# Reading side-chain swaps in a minibinder against a DUF3168 protein

The target is a DUF3168 domain-containing protein from the Terrabacteria group, possibly just one domain of it. The site is a surface of strands and adjoining loops, mixing nonpolar patches with charged side chains. The binder has 63 residues and approaches with two helices.

Target sequence: MILDDIKSFIVQNALADESVIKYDYDSAKGEDLLLLTLCDNIPCDLAMRSRVRITVKFSDLKLTRDTCFALYNLLFPEDNFQKAIVVNGKTMHIKLNQGPYFADKDPSKRHGYVLDITVTYNR

Starting binder: NKEEELEERIKLLIGAIIVLGVLKKDVEKSIKNGASKETIKEDIQIFKDFKKFVLKKEKKVLQ

The predicted pose of the binder on its target:
Amino acid sequence: MILDDIKSFIVQNALADESVIKYDYDSAKGEDLLLLTLCDNIPCDLAMRSRVRITVKFSDLKLTRDTCFALYNLLFPEDNFQKAIVVNGKTMHIKLNQGPYFADKDPSKRHGYVLDITVTYNR
Amino acid sequence: NKEEELEERIKLLIGAIIVLGVLKKDVEKSIKNGASKETIKEDIQIFKDFKKFVLKKEKKVLQ
């Protein structure tokens, strides 16, 4: 499942602890959260194309912003909009859709920083 | 063991070729759908850049 591979990449690069990384559903009640959301998942011949939204919601807003921008700079150094990586024996092309940006979409939820990417990979 | 390393390099090369094929289809679709010149140039550049990555993987299989 592609979210496992994105999580592995984040942990292997020491951007966040595995314990704060959750999938799809934000049930956090003020605890630190890095959320991976599978927004779209399209088969393309022998490959998959997945849209993944990465949302950082830490209690410290500066740390939230710094973590999201650190991930952005790792994936898109020198403001490139794409990257080829290998994670868990899987070749992936990553393209920037949008971000990093500050998100305030739900008054009942903590504000966060969002990075939205498209991942094309062999199944 | 050398045989296992070669098999992994071949696997990575095949995976890269599969992804490159999808990126090529993106270029073809943007042209067919009449996307802007800027969009078509961007899709071509994406394909070209990933092709360089594929060629690097091919070199590692041939070593």
């Amino acid at each position: 499942m592609i979210l496992d591979d994105i999580k592995s990449f984040i942990v292997q690069n020491a951007l966040a602890d595995e314990s704060v990384i959750k999938y799809d559903y934000d049930s956090a009640k003020g605890e630190d959260l890095l959320l991976l959301t599978l927004c779209d998942n399209i088969p393309c011949d022998l490959a998959m194309r997945s849209r993944v939204r990465i949302t950082v919601k830490f209690s410290d807003l500066k740390l939230t912003r710094d973590t999201c921008f650190a991930l952005y700079n790792l994936l898109f150094p020198e403001d490139n909009f794409q990257k080829a990586i290998v994670v868990n024996g899987k070749t992936m092309h990553i393209k920037l859709n949008q971000g990093p940006y500050f998100a305030d979409k739900d008054p009942s939820k903590r504000h966060g920083y969002v990075l939205d990417i498209t991942v094309t990979y062999n199944r | 063991n050398k045989e296992e390393e070669l098999e992994e390099r071949i696997k990575l090369l095949i995976g890269a070729i599969i992804v490159l094929g999808v990126l090529k289809k993106d270029v073809e679709k943007s042209i067919k759908n009449g996307a802007s010149k800027e969009t078509i140039k961007e899709d071509i550049q994406i394909f070209k850049d990933f092709k360089k990555f594929v060629l690097k993987k091919e070199k590692k299989v041939l070593q």

All structures here are models, so every effect on binding is computed rather than measured.

Helix 1 runs from the target's Val86 and Thr91 across Thr120 to Asp45 and Arg49. Helix 2 lies along the target's Gln82, Ala84 and His93. Every swap is in the binder, and each candidate is compared with the parent, meaning the best design so far.

## 1. L12M, I18Y, L23Y and K57Y

This combination is strongly disfavored by the calculation. In the parent, helix 1 sets Leu12 against the target's Val86 and Gly89, Ile18 against Leu46, Ala47 and Asn122, and Leu23 against His93. Lys57, on helix 2, only grazes the target's Val86. The candidate cannot be placed reliably. The tyrosines may crowd the interface, but no single swap can be blamed.

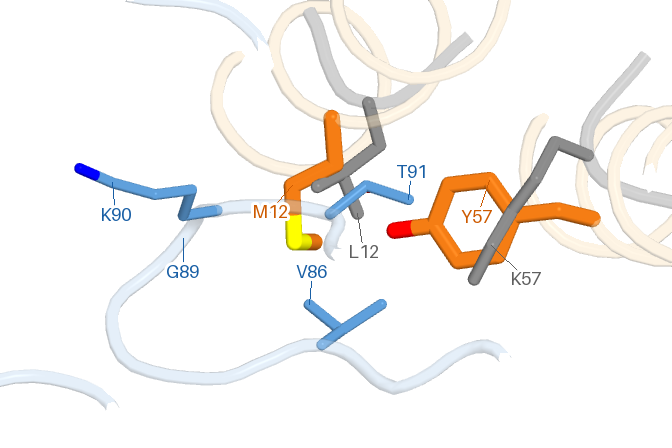
L12M and K57Y near target Val86, Gly89, Lys90 and Thr91, with old side chains gray, new ones orange and target residues blue. Dashes in these pictures mark polar contacts in a single prediction; the text counts only contacts that most of the models share.

## 2. Q45E

Predicted binding is essentially unchanged. Gln45 on helix 2 only brushes the target's Gln82, and glutamate does the same, so the new charge seems to have little to act on. The parent stays.

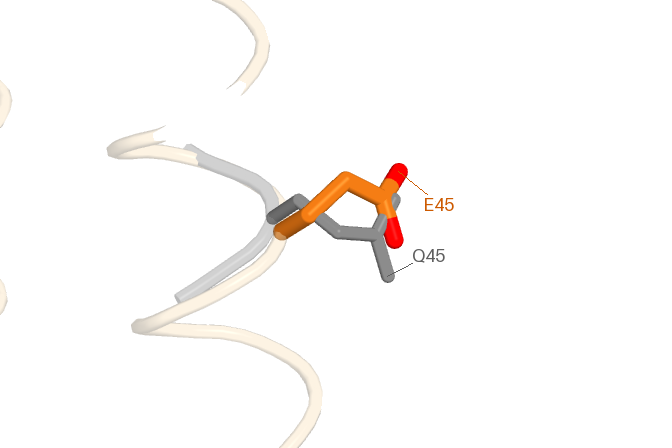
Q45E, with no target residue close enough to draw.

## 3. L23E

Glutamate here makes a far poorer predicted binder. Leu23 rests against the target's His93, and without it the model finds no dependable binding position. A likely reason is the cost of burying a carboxylate where a nonpolar side chain fits.

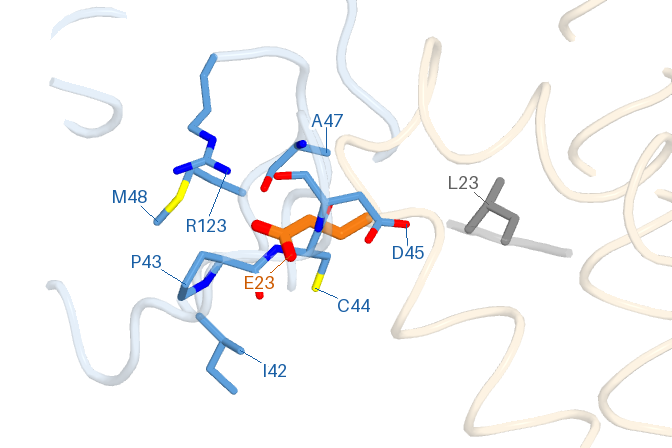
L23E laid onto the parent's pose, with target residues including Cys44, Asp45, Ala47 and Met48.

## 4. A16V, K25Y, D26E and F50L

The candidate comes out far behind in the prediction. The parent's Ala16 contacts the target's Thr91, Lys25 and Asp26 form salt bridges to its Asp45 and Arg49, and Phe50 covers its Ala84 and His93. No convincing complex remains. Packing and charge pairing change together, so their effects cannot be separated.

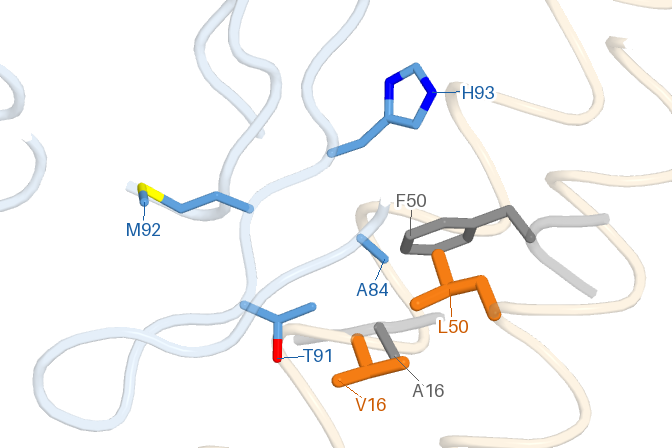
F50L and A16V with target Ala84, Thr91, Met92 and His93.

## 5. D26H

This swap is predicted to weaken binding sharply. Asp26 on helix 1 pairs with the target's Arg49, whereas histidine hardly reaches it. Histidine has no negative charge to offer arginine, which suggests the salt bridge is an important anchor.

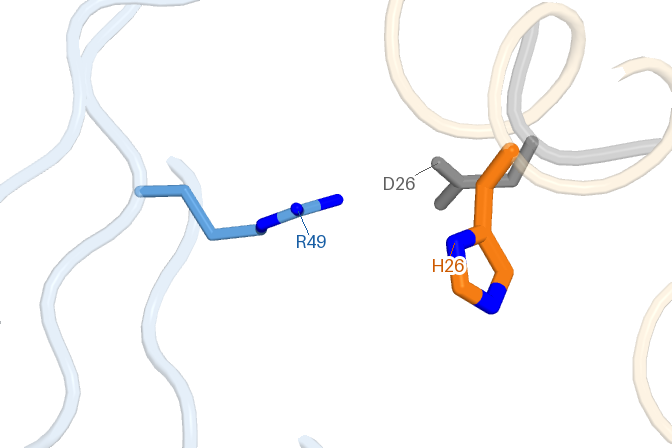
D26H beside target Arg49.

## 6. I18A

Alanine is disfavored by the calculation. Ile18 spans the target's Leu46, Ala47 and Asn122, while the lone methyl group reaches only Leu46. The smaller side chain probably leaves this patch underfilled.

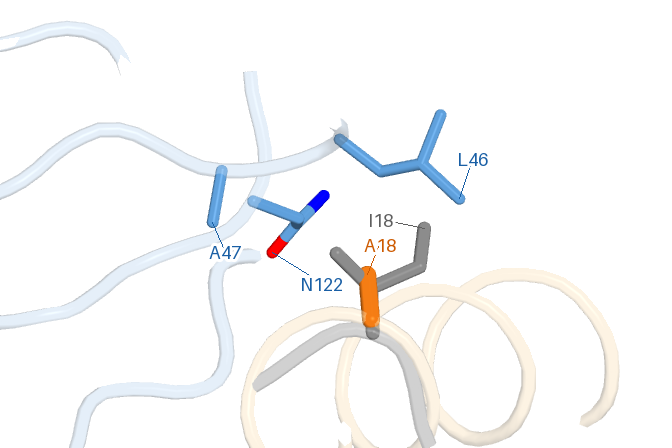
I18A with target Leu46, Ala47 and Asn122.

## 7. V22Q

The prediction barely moves. Like Val22, glutamine lies against the target's Cys44 and Thr120. Its methylene groups may supply similar packing, so this helix 1 position tolerates a longer, polar residue. Valine stays in the parent.

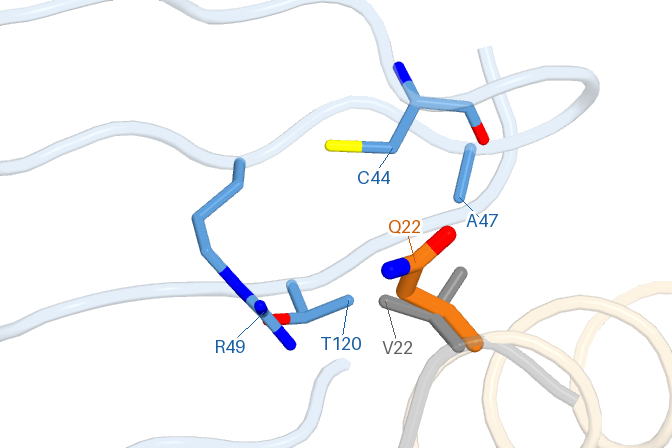
V22Q with target Cys44, Ala47, Arg49 and Thr120.

## 8. I46D

The candidate comes out level with the parent and is not kept. Ile46 on helix 2 leans on the target's Gln82 and Lys95, but aspartate only skims Lys83 and His93. Elsewhere, binder Leu12, Phe50 and Phe53 pick up target Lys90, Thr91 and Val86, respectively, while Leu12 loses its backbone hydrogen bond to Thr91. The gains and losses may roughly cancel.

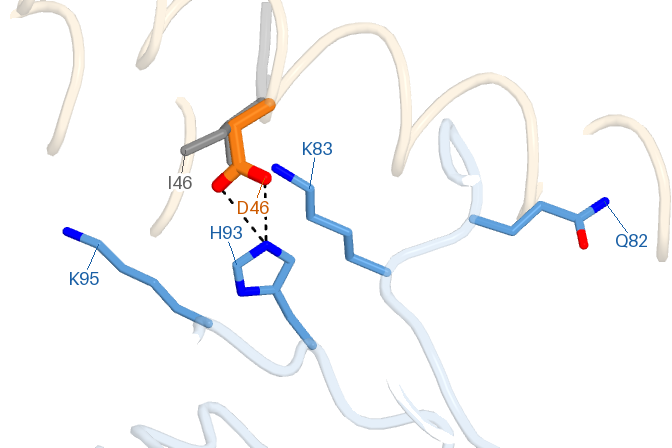
I46D with target Gln82, Lys83, His93 and Lys95.

## 9. K11R, L12Y, I18A and Q45E

Together these give a much poorer predicted binder, with no trustworthy placement on the target. The parent's Lys11 and Leu12 sit by the loop containing target Gly89. I18A is already unfavorable alone and may contribute, while Q45E alone is neutral. The result says little about either loop-facing swap individually.

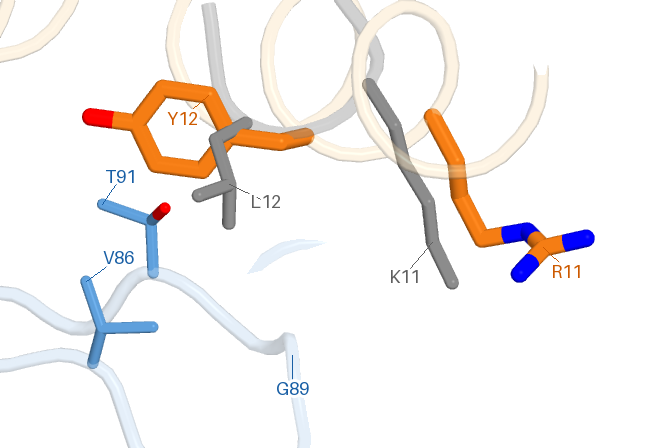
L12Y and K11R near target Val86, Gly89 and Thr91.

## 10. F53L

Leucine is predicted to weaken binding. Phe53 on helix 2 covers the target's Ala84 and Thr91, and leucine retains only Ala84. The broad ring seems better suited to reaching across neighboring strands.

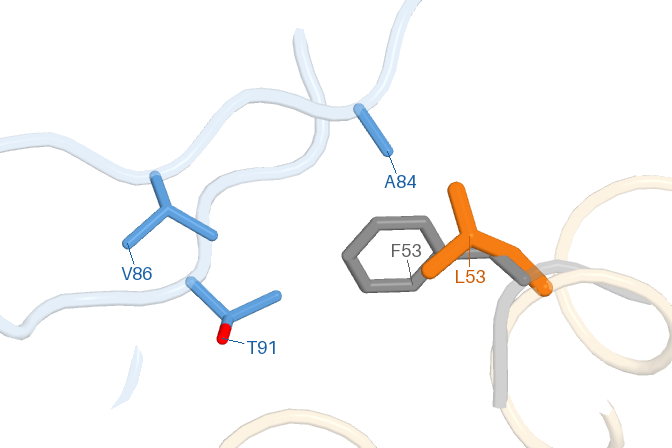
F53L with target Ala84, Val86 and Thr91.

## 11. F50P

The calculation heavily disfavors this swap. Phe50's packing on the target's Ala84 and His93 disappears, and the binder shifts. Its Glu42 gains a backbone hydrogen bond to target Gln82, but its Leu12 loses the bond to Thr91 and its Ile18 leaves Asn122. Proline removes the aromatic surface and may also distort helix 2.

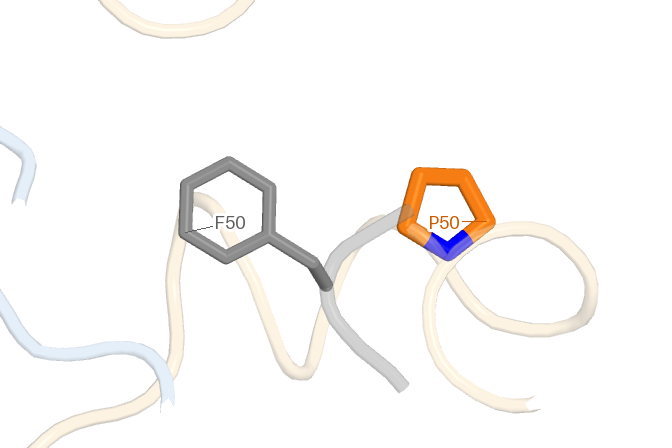
F50P with the old binder laid onto the new pose and no target residue close enough to draw.

## 12. D49N

Predicted binding stays about the same. The binder's Asp49 hydrogen-bonds to the target's Gln82, while asparagine simply rests against it. That bond appears to add little, perhaps because water can satisfy the same groups. The parent is retained.

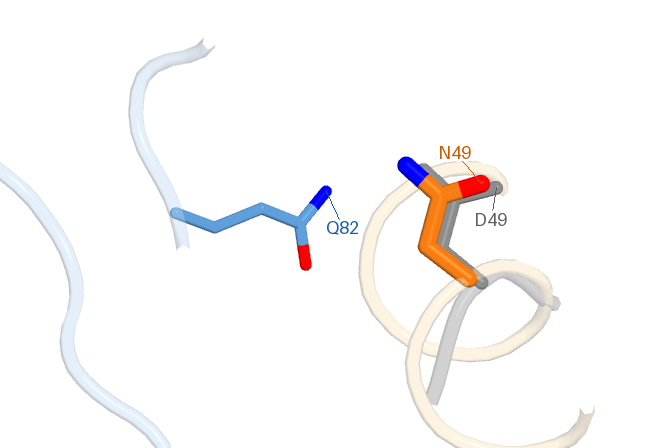
D49N beside target Gln82.

## 13. G15A, I18L, D26N and F53M

This set falls far behind in the prediction, and its binding position is uncertain. The parent's Gly15 lies close to the target's Thr91 and Asn122, where a methyl group could be awkward. The other swaps reshape the side chain facing target Leu46, neutralize Arg49's partner and remove a ring over Ala84. Losing the salt bridge would fit the D26H result, but any of these could matter.

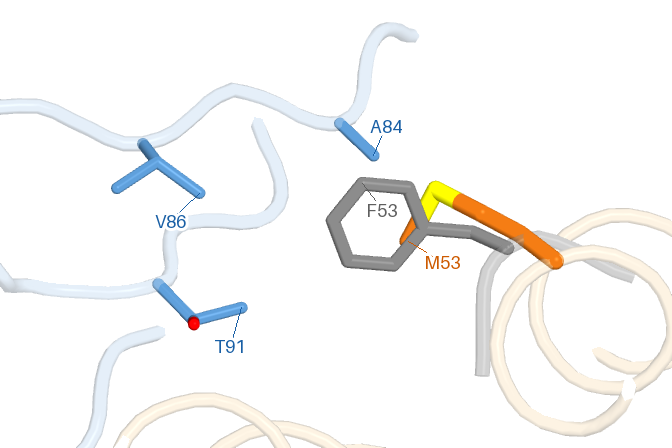
F53M laid onto the parent's pose, with target Ala84, Val86 and Thr91.

## 14. K25R

The calculation has no real preference, so lysine stays. Arginine preserves the salt bridge to the target's Asp45, although it lacks Lys25's additional packing there. Either positive side chain appears adequate.

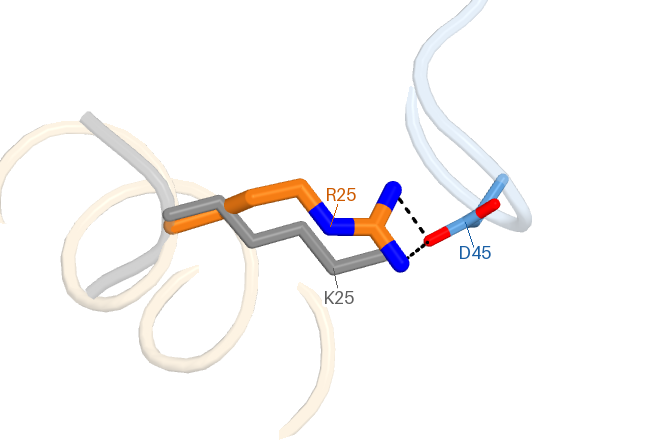
K25R beside target Asp45.

## 15. L12F

Phenylalanine is a poorer predicted binder at this position. It keeps Leu12's contact with the target's Val86 and packs against Thr91, but gives up Gly89 and the backbone hydrogen bond to Thr91. On helix 2, Phe50 gains contact with target Thr91 as Phe53 loses it. The ring may sit poorly against the loop, with no polar group to secure it.

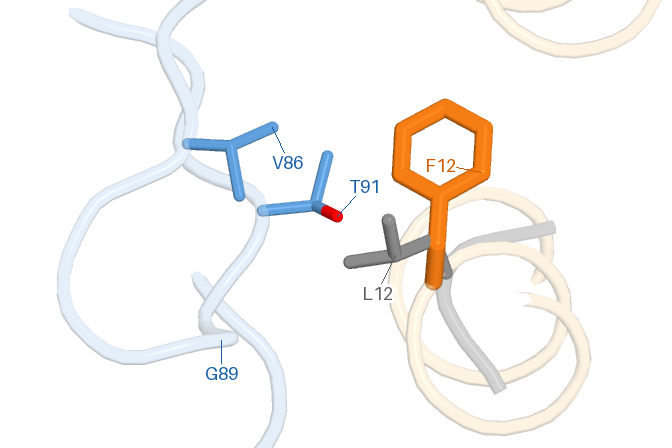
L12F with target Val86, Gly89 and Thr91.

## 16. K57L

This swap is favored by the calculation and becomes the new parent. Lys57 grazes the target's Val86, leucine grazes Thr91 instead, and binder Leu12 gains contact with target Lys90. These light contacts do not explain the gain well. A nonpolar residue may help the neighboring side chains settle.

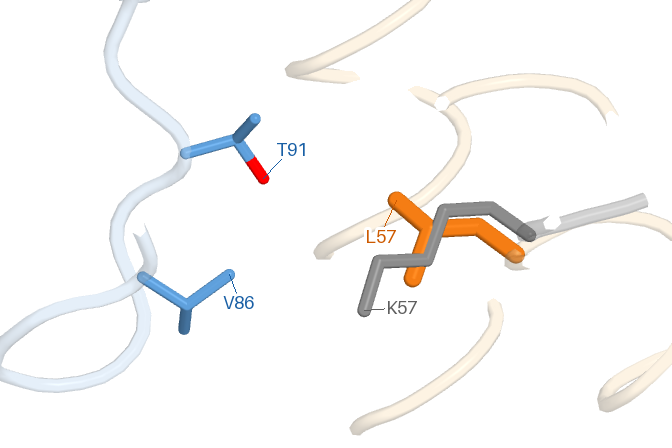
K57L near target Val86 and Thr91.

## 17. L12Y

Tyrosine is predicted to strengthen binding and is carried forward alongside K57L. It keeps leucine's contacts with the target's Val86, Gly89 and Lys90, plus the backbone hydrogen bond to Thr91, and adds a hydrogen bond to Gly89's backbone. Binder Lys11 now also packs against Gly89, though Phe53 loses target Thr91.

The hydroxyl plausibly explains why tyrosine fares better than phenylalanine, although the two have different parents. Tyrosine's presence in candidate 9 also shows how a combination can hide a useful swap.

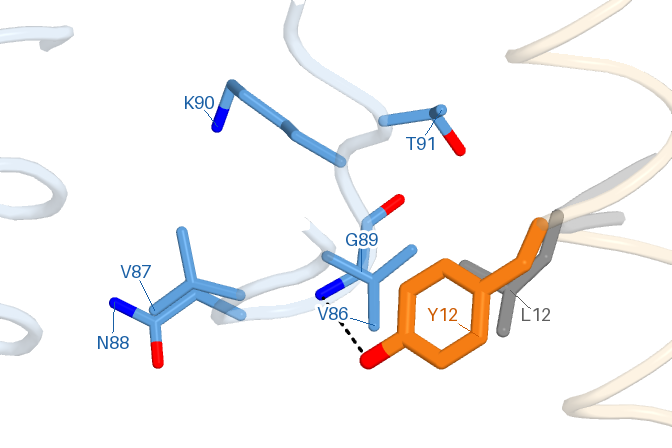
L12Y beside the target stretch from Val86 to Thr91.

## 18. Y12E, V19A, L23I and I46L

These swaps are strongly disfavored, and the model cannot settle on a complex. Glutamate removes Tyr12's ring and hydroxyl from the target's Gly89 loop, and alanine shortens Val19, which contacts target Thr120 and Tyr121. The remaining swaps alter branching beside target His93. Lost packing is a reasonable guess, but the individual costs are unknown.

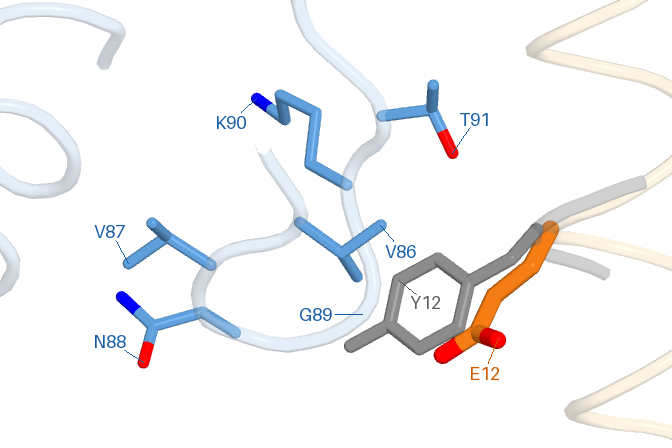
Y12E beside the target stretch from Val86 to Thr91.

## 19. E3K, A16G, Q45E and E58L

The candidate comes out ahead in the prediction, and all four swaps are kept. Binder positions 3 and 58 have no lasting target contact before or after, and Gly16 touches the target's Thr91 more lightly than alanine does. Glu45 now lies against target Phe81, as do binder Glu42 and Ile46, and Glu42 forms a salt bridge with target Lys95.

Closer engagement of helix 2 may explain the gain. No single swap earns the credit, particularly since Q45E alone is neutral on the starting design.

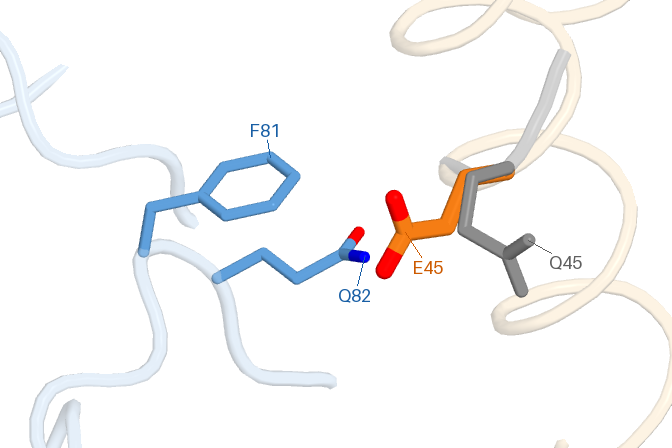
Q45E with target Phe81 and Gln82.

## The resulting design and what the target wants

Candidate 19 is the best overall, carrying E3K, L12Y, A16G, Q45E, K57L and E58L. It is a far better predicted binder than the start, and its interface is modeled with confidence.

Final binder: NKKEELEERIKYLIGGIIVLGVLKKDVEKSIKNGASKETIKEDIEIFKDFKKFVLKLLKKVLQ

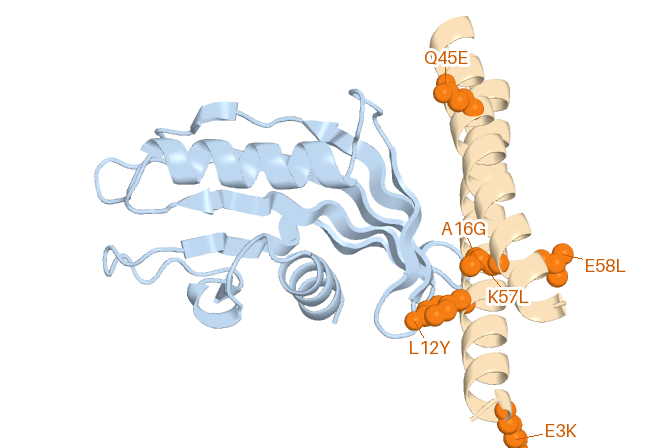
The final complex, with the target pale blue, the binder pale orange and side chains that differ from the start as orange spheres.

On helix 1, the predictions favor Tyr12 for packing and hydrogen bonding at the target's Gly89 loop, a substantial nonpolar residue such as Ile18 over its Leu46 and Ala47, and Leu23 against its His93. They also favor an acid at binder position 26 for target Arg49, with aspartate the supported choice, and accept lysine or arginine at 25 for target Asp45. Binder Val19 adds packing on target Thr120 and Tyr121, though it is never tested alone.

On helix 2, the predictions favor the rings of Phe50 and Phe53 over the strands around target Ala84, and leucine over lysine at 57. The best model also has binder Glu42 pairing with target Lys95 and joining Glu45 and Ile46 against target Phe81. Binder positions 22, 45, 46 and 49 tolerate the polar replacements tried.

The calculations argue most strongly against glutamate at binder position 23, histidine at 26 and proline at 50. They also disfavor shrinking Ile18 to alanine, trading Phe53 for leucine and putting phenylalanine at 12.